# Substitutions in a minibinder against a DUF3892 domain-containing protein

The target is a DUF3892 domain-containing protein from Sphingopyxis.

Target sequence: MADHEIIAVREAASNGRTHHIAAVKVGESLFLADQIVDWITAGTHRFWVWFQNEKVDVVAREQGSSRRYYLTIAGGSFPPVALLSLPRF

Starting binder sequence: SLDDDAEFIRRHVKYMVEQVRKLLKFNLKEKKRFLRIVKKMKRQQKKLAKKLKKLAGRSKYAAELVDDAEFFAEDLQFYIRFIKREIKKAQ

Modelled complex:
């Protein structure tokens, strides 16, 4: 299974209401959050972040009102503050 | 207004992001202060969700904000547990 560190994030622009992760940086490569969600749900790739000096898995969770998946850390919810706390690009 | 409620959530998210970026550098007193603030924020988000539920049946925007506040309260609870663990390690 491929195992990748996400090192930076881009927050989705919206009416100032949402805090979705739109894209992530893995090494020098950029990926849309939807691609990361697809890889996680397929079970073929694993993504993690450094959170407070610990490696924590990135997961895809379903947002209730929209029925869409969003990225967050294991144990976390929405807005994904831990991911939003990463460097921005 | 609903825009004011959305801004309230946004300000709290911004505060949390700023604090989490600095959390490794917090001393024990700063961790305890942060814990008290996060607990208060969770209560405020749950209160906001209850207020907005009264409007959710006739406003899609209000329904979306209920979800935002309820999910954010869950995220805040994760941080409450995490900060408590970190305080215990430091004592």
């Amino acid at each position: 299974m491929a195992d990748h560190e996400i090192i930076a994030v881009r927050e989705a622009a919206s009416n100032g209401r949402t805090h979705h992760i739109a894209a992530v940086k893995v090494g020098e490569s950029l990926f849309l959050a939807d691609q990361i969600v697809d890889w996680i749900t397929a079970g073929t790739h694993r993504f993690w972040v450094w959170f407070q000096n610990e490696k924590v898995d990135v997961v895809a969770r379903e947002q209730g009102s929209s029925r869409r998946y969003y990225l967050t850390i294991a144990g976390g919810s929405f807005p994904p503050v831990a991911l939003l706390s990463l460097p921005r690009f | 207004s609903l825009d004011d409620d959305a801004e309230f959530i946004r300000r709290h998210v911004k505060y949390m992001v700023e604090q989490v970026r600095k959390l490794l550098k917090f001393n024990l007193k700063e961790k305890k202060r942060f814990l008290r603030i996060v607990k208060k924020m969770k209560r405020q988000q749950k209160k906001l969700a209850k207020k907005l539920k009264k409007l959710a049946g006739r406003s899609k925007y209000a329904a979306e904000l209920v979800d935002d506040a309820e999910f954010f309260a869950e995220d805040l609870q994760f941080y409450i547990r995490f900060i408590k663990r970190e305080i215990k390690k430091a004592q």

All structures and binding outcomes here come from computation, not from measurement.

Variant 1. L23H and L65Y are made on the starting design, the first baseline. Binder Leu23, in helix 1, rests against target Gln52, while Leu65, in helix 3, has no steady target contact. This form of the binder is predicted to grip the target far less tightly. No reliable bound arrangement emerges, so contacts cannot show which substitution is responsible. Both leucines stay.

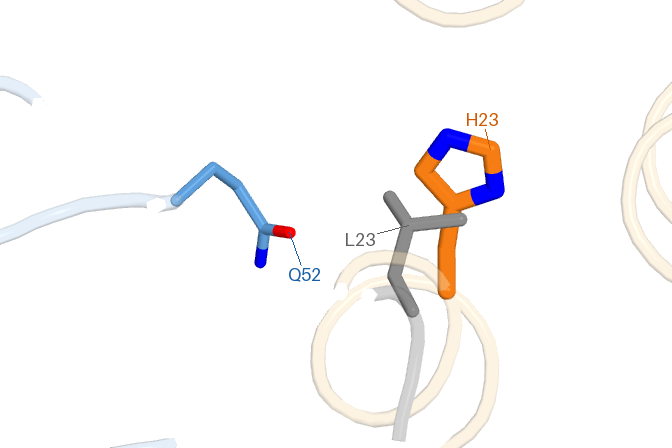
L23H beside target Gln52, overlaid on the earlier design's pose, with the old side chain gray, the new one orange and the target blue. Only one of the repeated predictions is pictured each time, with dashes for its possible hydrogen bonds; the description keeps to bonds found in a majority of the models.

Variant 2. V17A shortens a helix 1 side chain that touches target Leu84, and E64K reverses a helix 3 charge lying against target Arg17. Predicted affinity class for the pair: severely compromised. The binder cannot be placed with confidence. Lost hydrophobic contact and repulsion between lysine and arginine are both plausible causes. Neither substitution is kept.

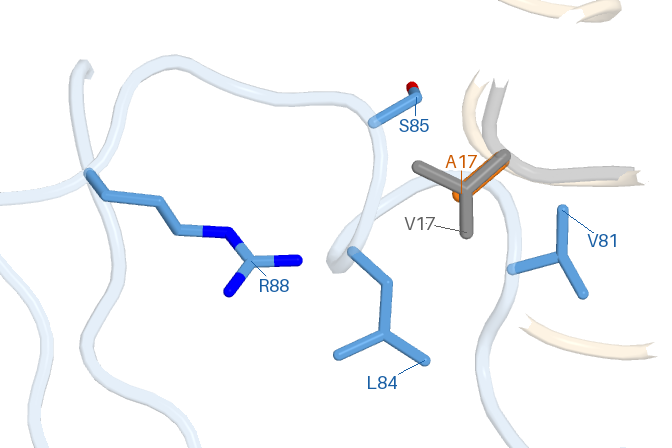
V17A with target Val81, Leu84, Ser85 and Arg88.

Variant 3. D75K replaces a helix 3 aspartate that sits against target Ser77 and hydrogen-bonds to its backbone. D75K greatly weakens predicted binding, leaving no dependable model of the complex. A carboxylate can accept hydrogen bonds from backbone NH groups, and the longer, positive lysine cannot, which may explain the loss. Asp75 stays.

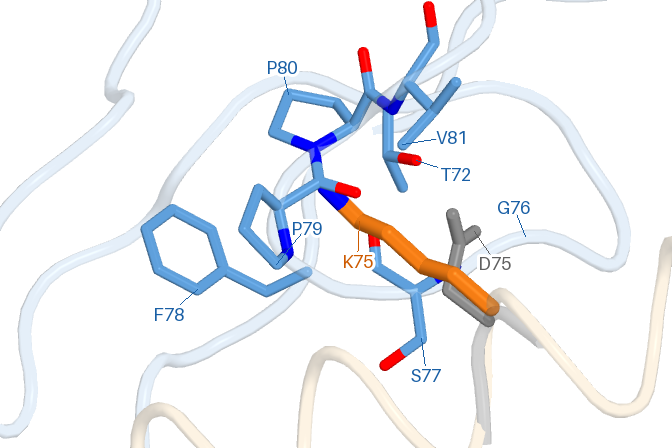
D75K overlaid on the earlier pose, near target Thr72 and the stretch from Gly76 to Val81.

Variant 4. V17Y enlarges the binder residue facing target Leu84. F72I replaces a helix 3 phenylalanine that lies on target Pro79 and shares a backbone-to-backbone hydrogen bond with target Phe78. Bearing these substitutions, the binder is expected to bind much less strongly. Its position on the target is uncertain. Tyrosine may be too bulky, or isoleucine may cover the proline less well than a flat ring does. The baseline is unchanged.

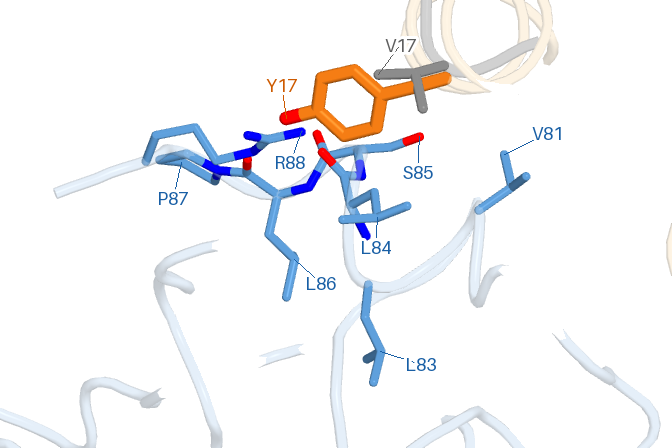
V17Y overlaid on the earlier pose, with target Val81 and Leu83 through Arg88.

Variant 5. V20T and L23E add polarity to helix 1. Binder Val20 touches target Val81 and Ser85 and hydrogen-bonds through its backbone to target Gln52, which binder Leu23 also contacts. This form of the binder is modelled as gripping far less tightly. Thr20 keeps the backbone bond and meets target Phe51 and Ser85 but no longer Val81, while Glu23 only grazes Gln52. The site probably prefers nonpolar side chains at one or both positions. The pair is dropped.

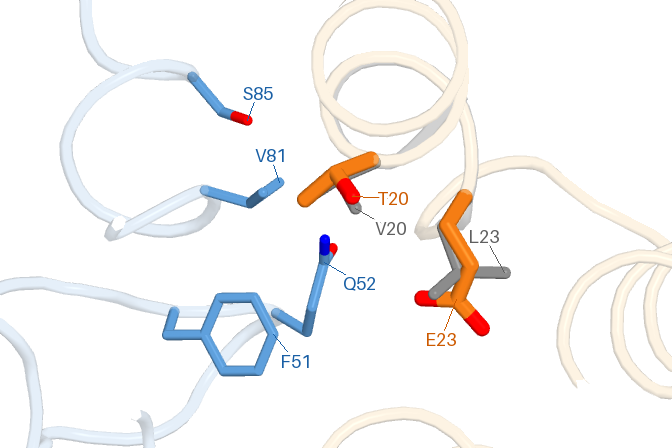
V20T and L23E with target Phe51, Gln52, Val81 and Ser85.

Variant 6. E64I removes the binder's acid beside target Arg17. F78T removes a helix 3 ring that lies across target Phe51, Ile73, Gly75 and Gly76. Computed affinity class: severely compromised. No trustworthy complex results. Glycines leave backbone exposed for a broad ring to cover, and threonine is probably too small for that, though E64I may share the blame. The baseline stands.

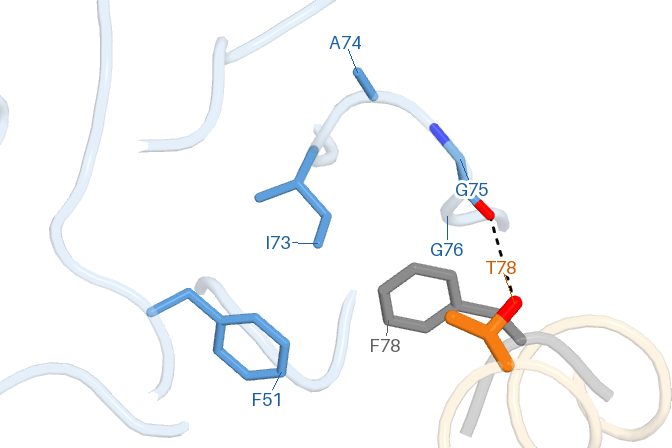
F78T with target Phe51 and Ile73 through Gly76.

Variant 7. R10S replaces a helix 1 arginine that only brushes target His19. R10S greatly improves predicted binding and becomes the baseline. Ser10 makes just a glancing contact with target Thr18, so new contacts do not explain the gain. One possibility is that a long, positive side chain is unwelcome near the target loop that carries Arg17.

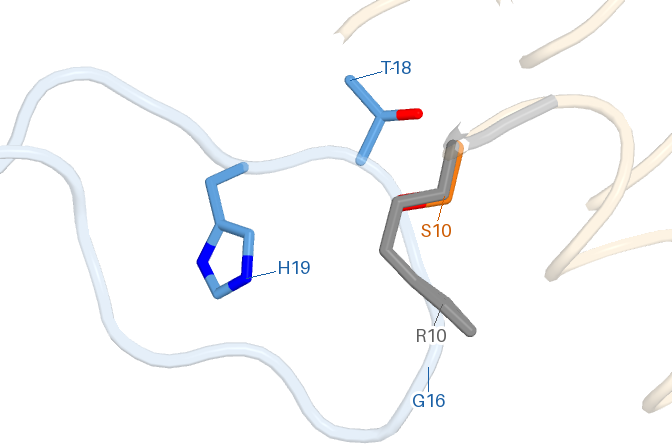
R10S with target Gly16, Thr18 and His19.

Variant 8. D75T puts a neutral, branched residue in place of the aspartate bonded to the backbone of target Ser77. Bearing D75T, the binder is predicted to bind much less strongly. Thr75 bonds to the backbone of target Phe78 instead. Elsewhere, binder Asp68 and Glu74 lose their salt bridges to target Arg17 and Arg61, respectively, and binder Leu24 loses a backbone hydrogen bond to target Gln52. Such scattered losses suggest that Asp75 helps seat the whole binder, and it is retained.

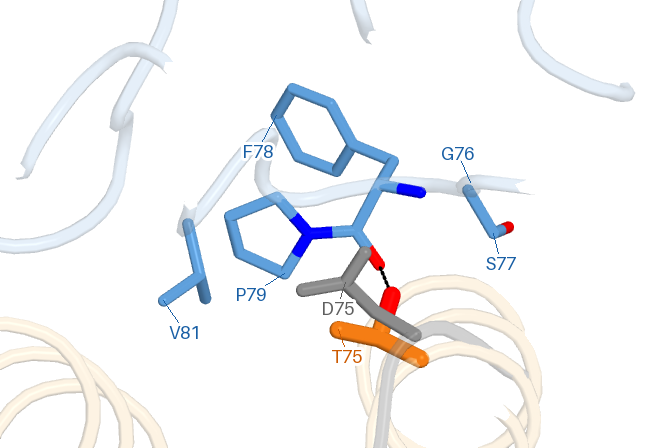
D75T with target Gly76, Ser77, Phe78, Pro79 and Val81.

Variant 9. H12N, F71G and D75S come together. Binder His12, in helix 1, has no stable target contact. In helix 3, Phe71 leans on target Gln63 and Phe78, its backbone bonding to target Ser77, which Asp75 also holds. This form is expected to grip far less tightly. Asn12 still has no steady partner, and Gly71 and Ser75 merely skim the target loop from Ser77 to Pro79. Losing Asp75 may be enough, given variants 3 and 8, and glycine could also loosen the helix. None is kept.

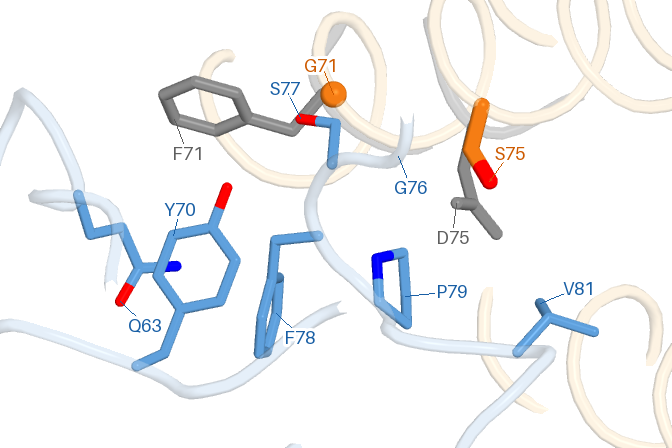
D75S and F71G with target Gln63, Tyr70, Gly76 through Pro79, and Val81.

Variant 10. V20L, L65D and F82Q alter three hydrophobic binder residues. In this baseline Val20 fits against target Phe51, Val81 and Ser85, Leu65 grazes target Arg17, and Phe82, in helix 3, contacts target Phe51 and Gln52. Predicted affinity class: severely compromised. With no reliable bound structure, the cause is open: crowding at position 20, a charge at 65 that disturbs the binder's fold, or lost nonpolar cover at 82. The baseline is unchanged.

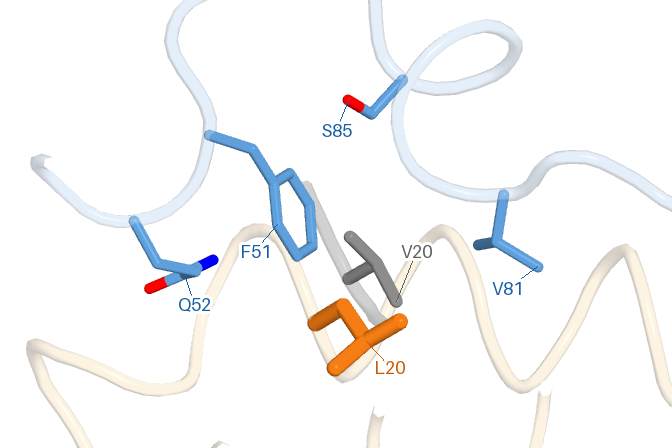
V20L with target Phe51, Gln52, Val81 and Ser85.

Variant 11. R21I, D68E and Y79A span both contact helices. Binder Arg21 hydrogen-bonds to the backbone of target Leu84 and Ser85, close to the like charge of target Arg88. Binder Asp68 pairs with target Arg17, and Tyr79 touches target Phe51 and Val81 while bonding to the Ala82 backbone. The combination greatly weakens computed binding and gives no convincing placement. Isoleucine cannot supply arginine's hydrogen bonds and alanine probably leaves a gap, but the effects are not separated. All three are discarded.

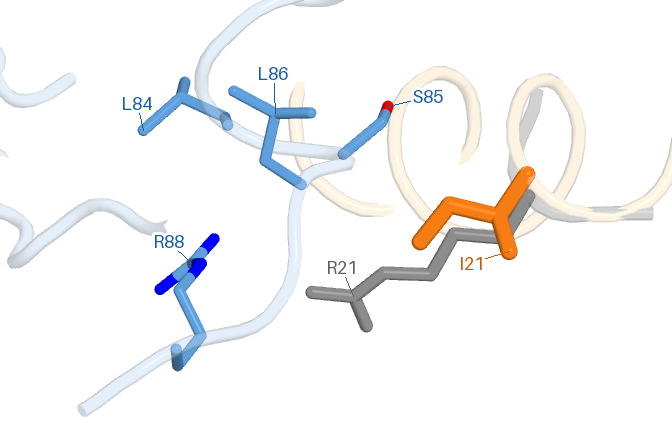
R21I overlaid on the earlier pose, with target Leu84, Ser85, Leu86 and Arg88.

Variant 12. F71D, F82L and E86K all lie in helix 3. Binder Phe71 contacts target Gln63 and Phe78, Phe82 contacts target Phe51 and Gln52, and Glu86 sits near the like charge of target Glu54. Bearing these substitutions, the binder is predicted to bind more strongly, and all three join the baseline. Asp71 hydrogen-bonds to target Gln63 and still touches target Phe78, Leu82 keeps the Phe51 contact, and Lys86 reaches Gln52. The new bond and relief of charge repulsion may outweigh the losses: the binder's Arg85 salt bridge to target Glu54, its Leu24 backbone bond to Gln52, and its Phe78 contact with Phe51. No single substitution can be credited.

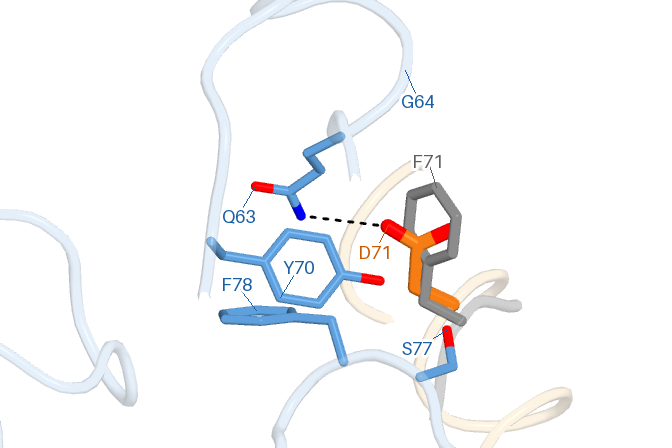
F71D with target Gln63, Gly64, Tyr70, Ser77 and Phe78.

Variant 13. V13L lengthens a helix 1 side chain that nestles against target His19 and Pro79. The V13L form is computed to grip far less tightly, and its bound position is unresolved. Both residues are hydrophobic, so shape is the likely issue: leucine may reach too far to let the helix settle. Val13 stays.

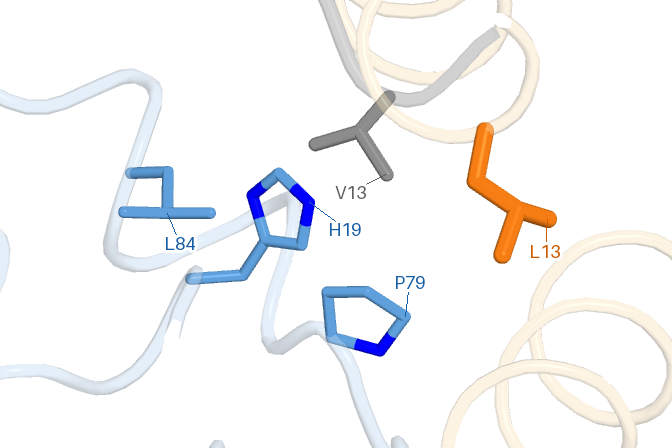
V13L overlaid on the earlier pose, with target His19, Pro79 and Leu84.

Variant 14. V17Q replaces a binder valine that now contacts target Val81, Leu84 and Ser85. Modelled affinity class for V17Q: severely compromised. No credible complex is obtained. A longer, polar side chain probably suits this largely nonpolar patch poorly. The alanine and tyrosine results also fit a preference for a compact hydrophobic residue of valine's size, although each comes with a second substitution. Val17 stays.

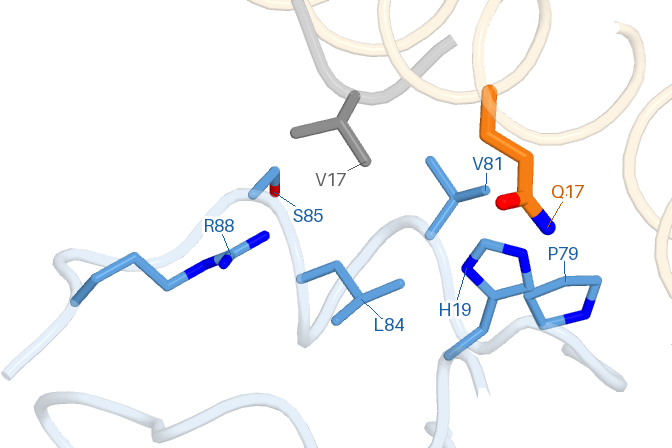
V17Q overlaid on the earlier pose, with target His19, Pro79, Val81, Leu84, Ser85 and Arg88.

Variant 15. D68N neutralizes a binder aspartate that now hydrogen-bonds to target Gln63. Y79F removes the hydroxyl from a residue that touches target Phe51 and Val81 and bonds to the Ala82 backbone. The pair improves predicted binding and is carried forward. Asn68 keeps the Gln63 bond and adds contact with target Phe78, while Phe79 lies against Phe51, Val81 and Ala82. Binder Ser10 and Asp75 gain bonds to the backbone of target Gly16 and Val81, respectively. Binder Phe78 regains target Phe51, though Val17 loses target Val81. A small reseating of the binder may explain the gain, with either substitution a possible cause.

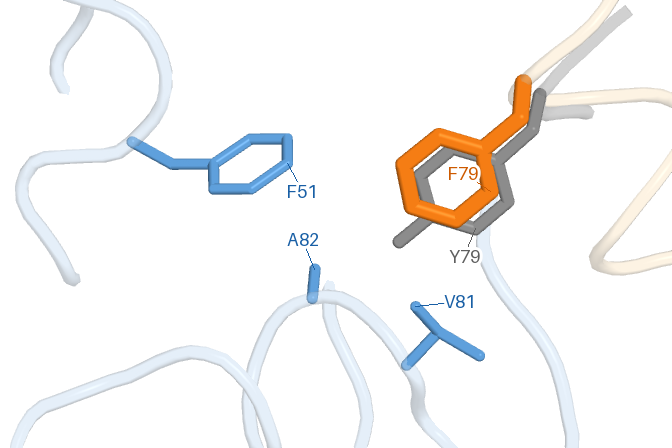
Y79F with target Phe51, Val81 and Ala82.

Variant 16. S10A and L24I sit at opposite ends of the helix 1 contact face. Binder Ser10 hydrogen-bonds to target His19 and the Gly16 backbone and touches Arg17, while Leu24 rests on target Gln52 and Asn53. Bearing both substitutions, the binder is expected to bind with about unchanged strength. Ala10 scarcely reaches its target loop, and Ile24 keeps leucine's partners. The serine's bonds thus seem dispensable, suggesting that R10S helps mainly by removing arginine. The baseline is retained.

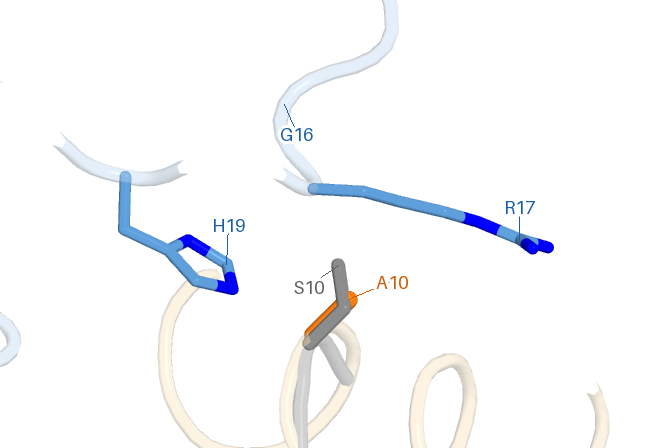
S10A with target Gly16, Arg17 and His19.

Variant 17. E7A removes a helix 1 glutamate in marginal contact with target Arg17, and K86R replaces a lysine that touches and hydrogen-bonds to target Gln52. The pair has essentially no effect on predicted binding. Ala7 has no steady target contact, and Arg86 bonds to the Gln52 backbone. Binder Arg21 gains a bond to the backbone of target Leu86, and binder Asp67 gains contact with target Gln63, without evident benefit. Both positions appear to tolerate these changes, but neither is adopted.

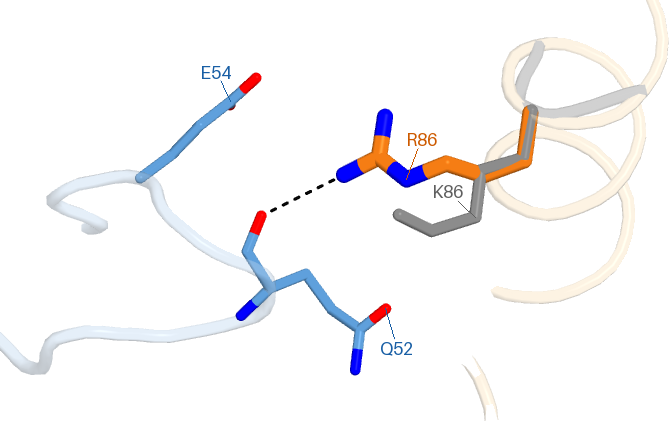
K86R with target Gln52 and Glu54.

The best design overall is variant 15, which carries R10S, D68N, F71D, Y79F, F82L and E86K. It is predicted to bind far better than the start, and its interface is modelled with confidence.

Final binder sequence: SLDDDAEFISRHVKYMVEQVRKLLKFNLKEKKRFLRIVKKMKRQQKKLAKKLKKLAGRSKYAAELVDNAEDFAEDLQFFIRLIKRKIKKAQ

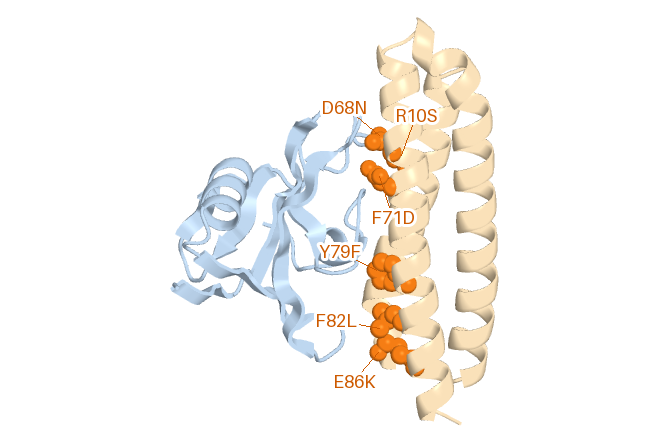
The whole final complex, with the target pale blue, the binder pale orange and the side chains that differ from the start as orange spheres.

The predictions favor a binder that presents two helices to this target. On helix 1, they favor compact hydrophobic side chains: Val13 against target His19 and Pro79, Val17 against Leu84 and Ser85, and probably Val20 against Phe51 and Ser85. Binder Met16, Leu23 and Leu24 extend this face, and Arg21 bonds to the target backbone. Position 10 does best with a small residue such as serine or alanine.

On helix 3, the clearest predicted preference is for Asp75, which bonds to the backbone of target Ser77 and Val81. Around it, binder Phe72 covers target Pro79, and binder Phe78, Phe79 and Leu82 gather on target Phe51. The favored polar contacts run from binder Asp67 to target Ser65, Asn68 and Asp71 to Gln63, Glu74 to Arg61, and lysine or arginine at 86 to Gln52. Support for these surrounding positions comes from modelled contacts and combined substitutions, so it is less direct.

The predictions argue most directly against arginine at binder position 10, leucine at 13, glutamine at 17 and replacing Asp75. More tentatively, they disfavor polar residues at 20 and 23, small residues at 78 and 79, and an acid at 86 beside target Glu54.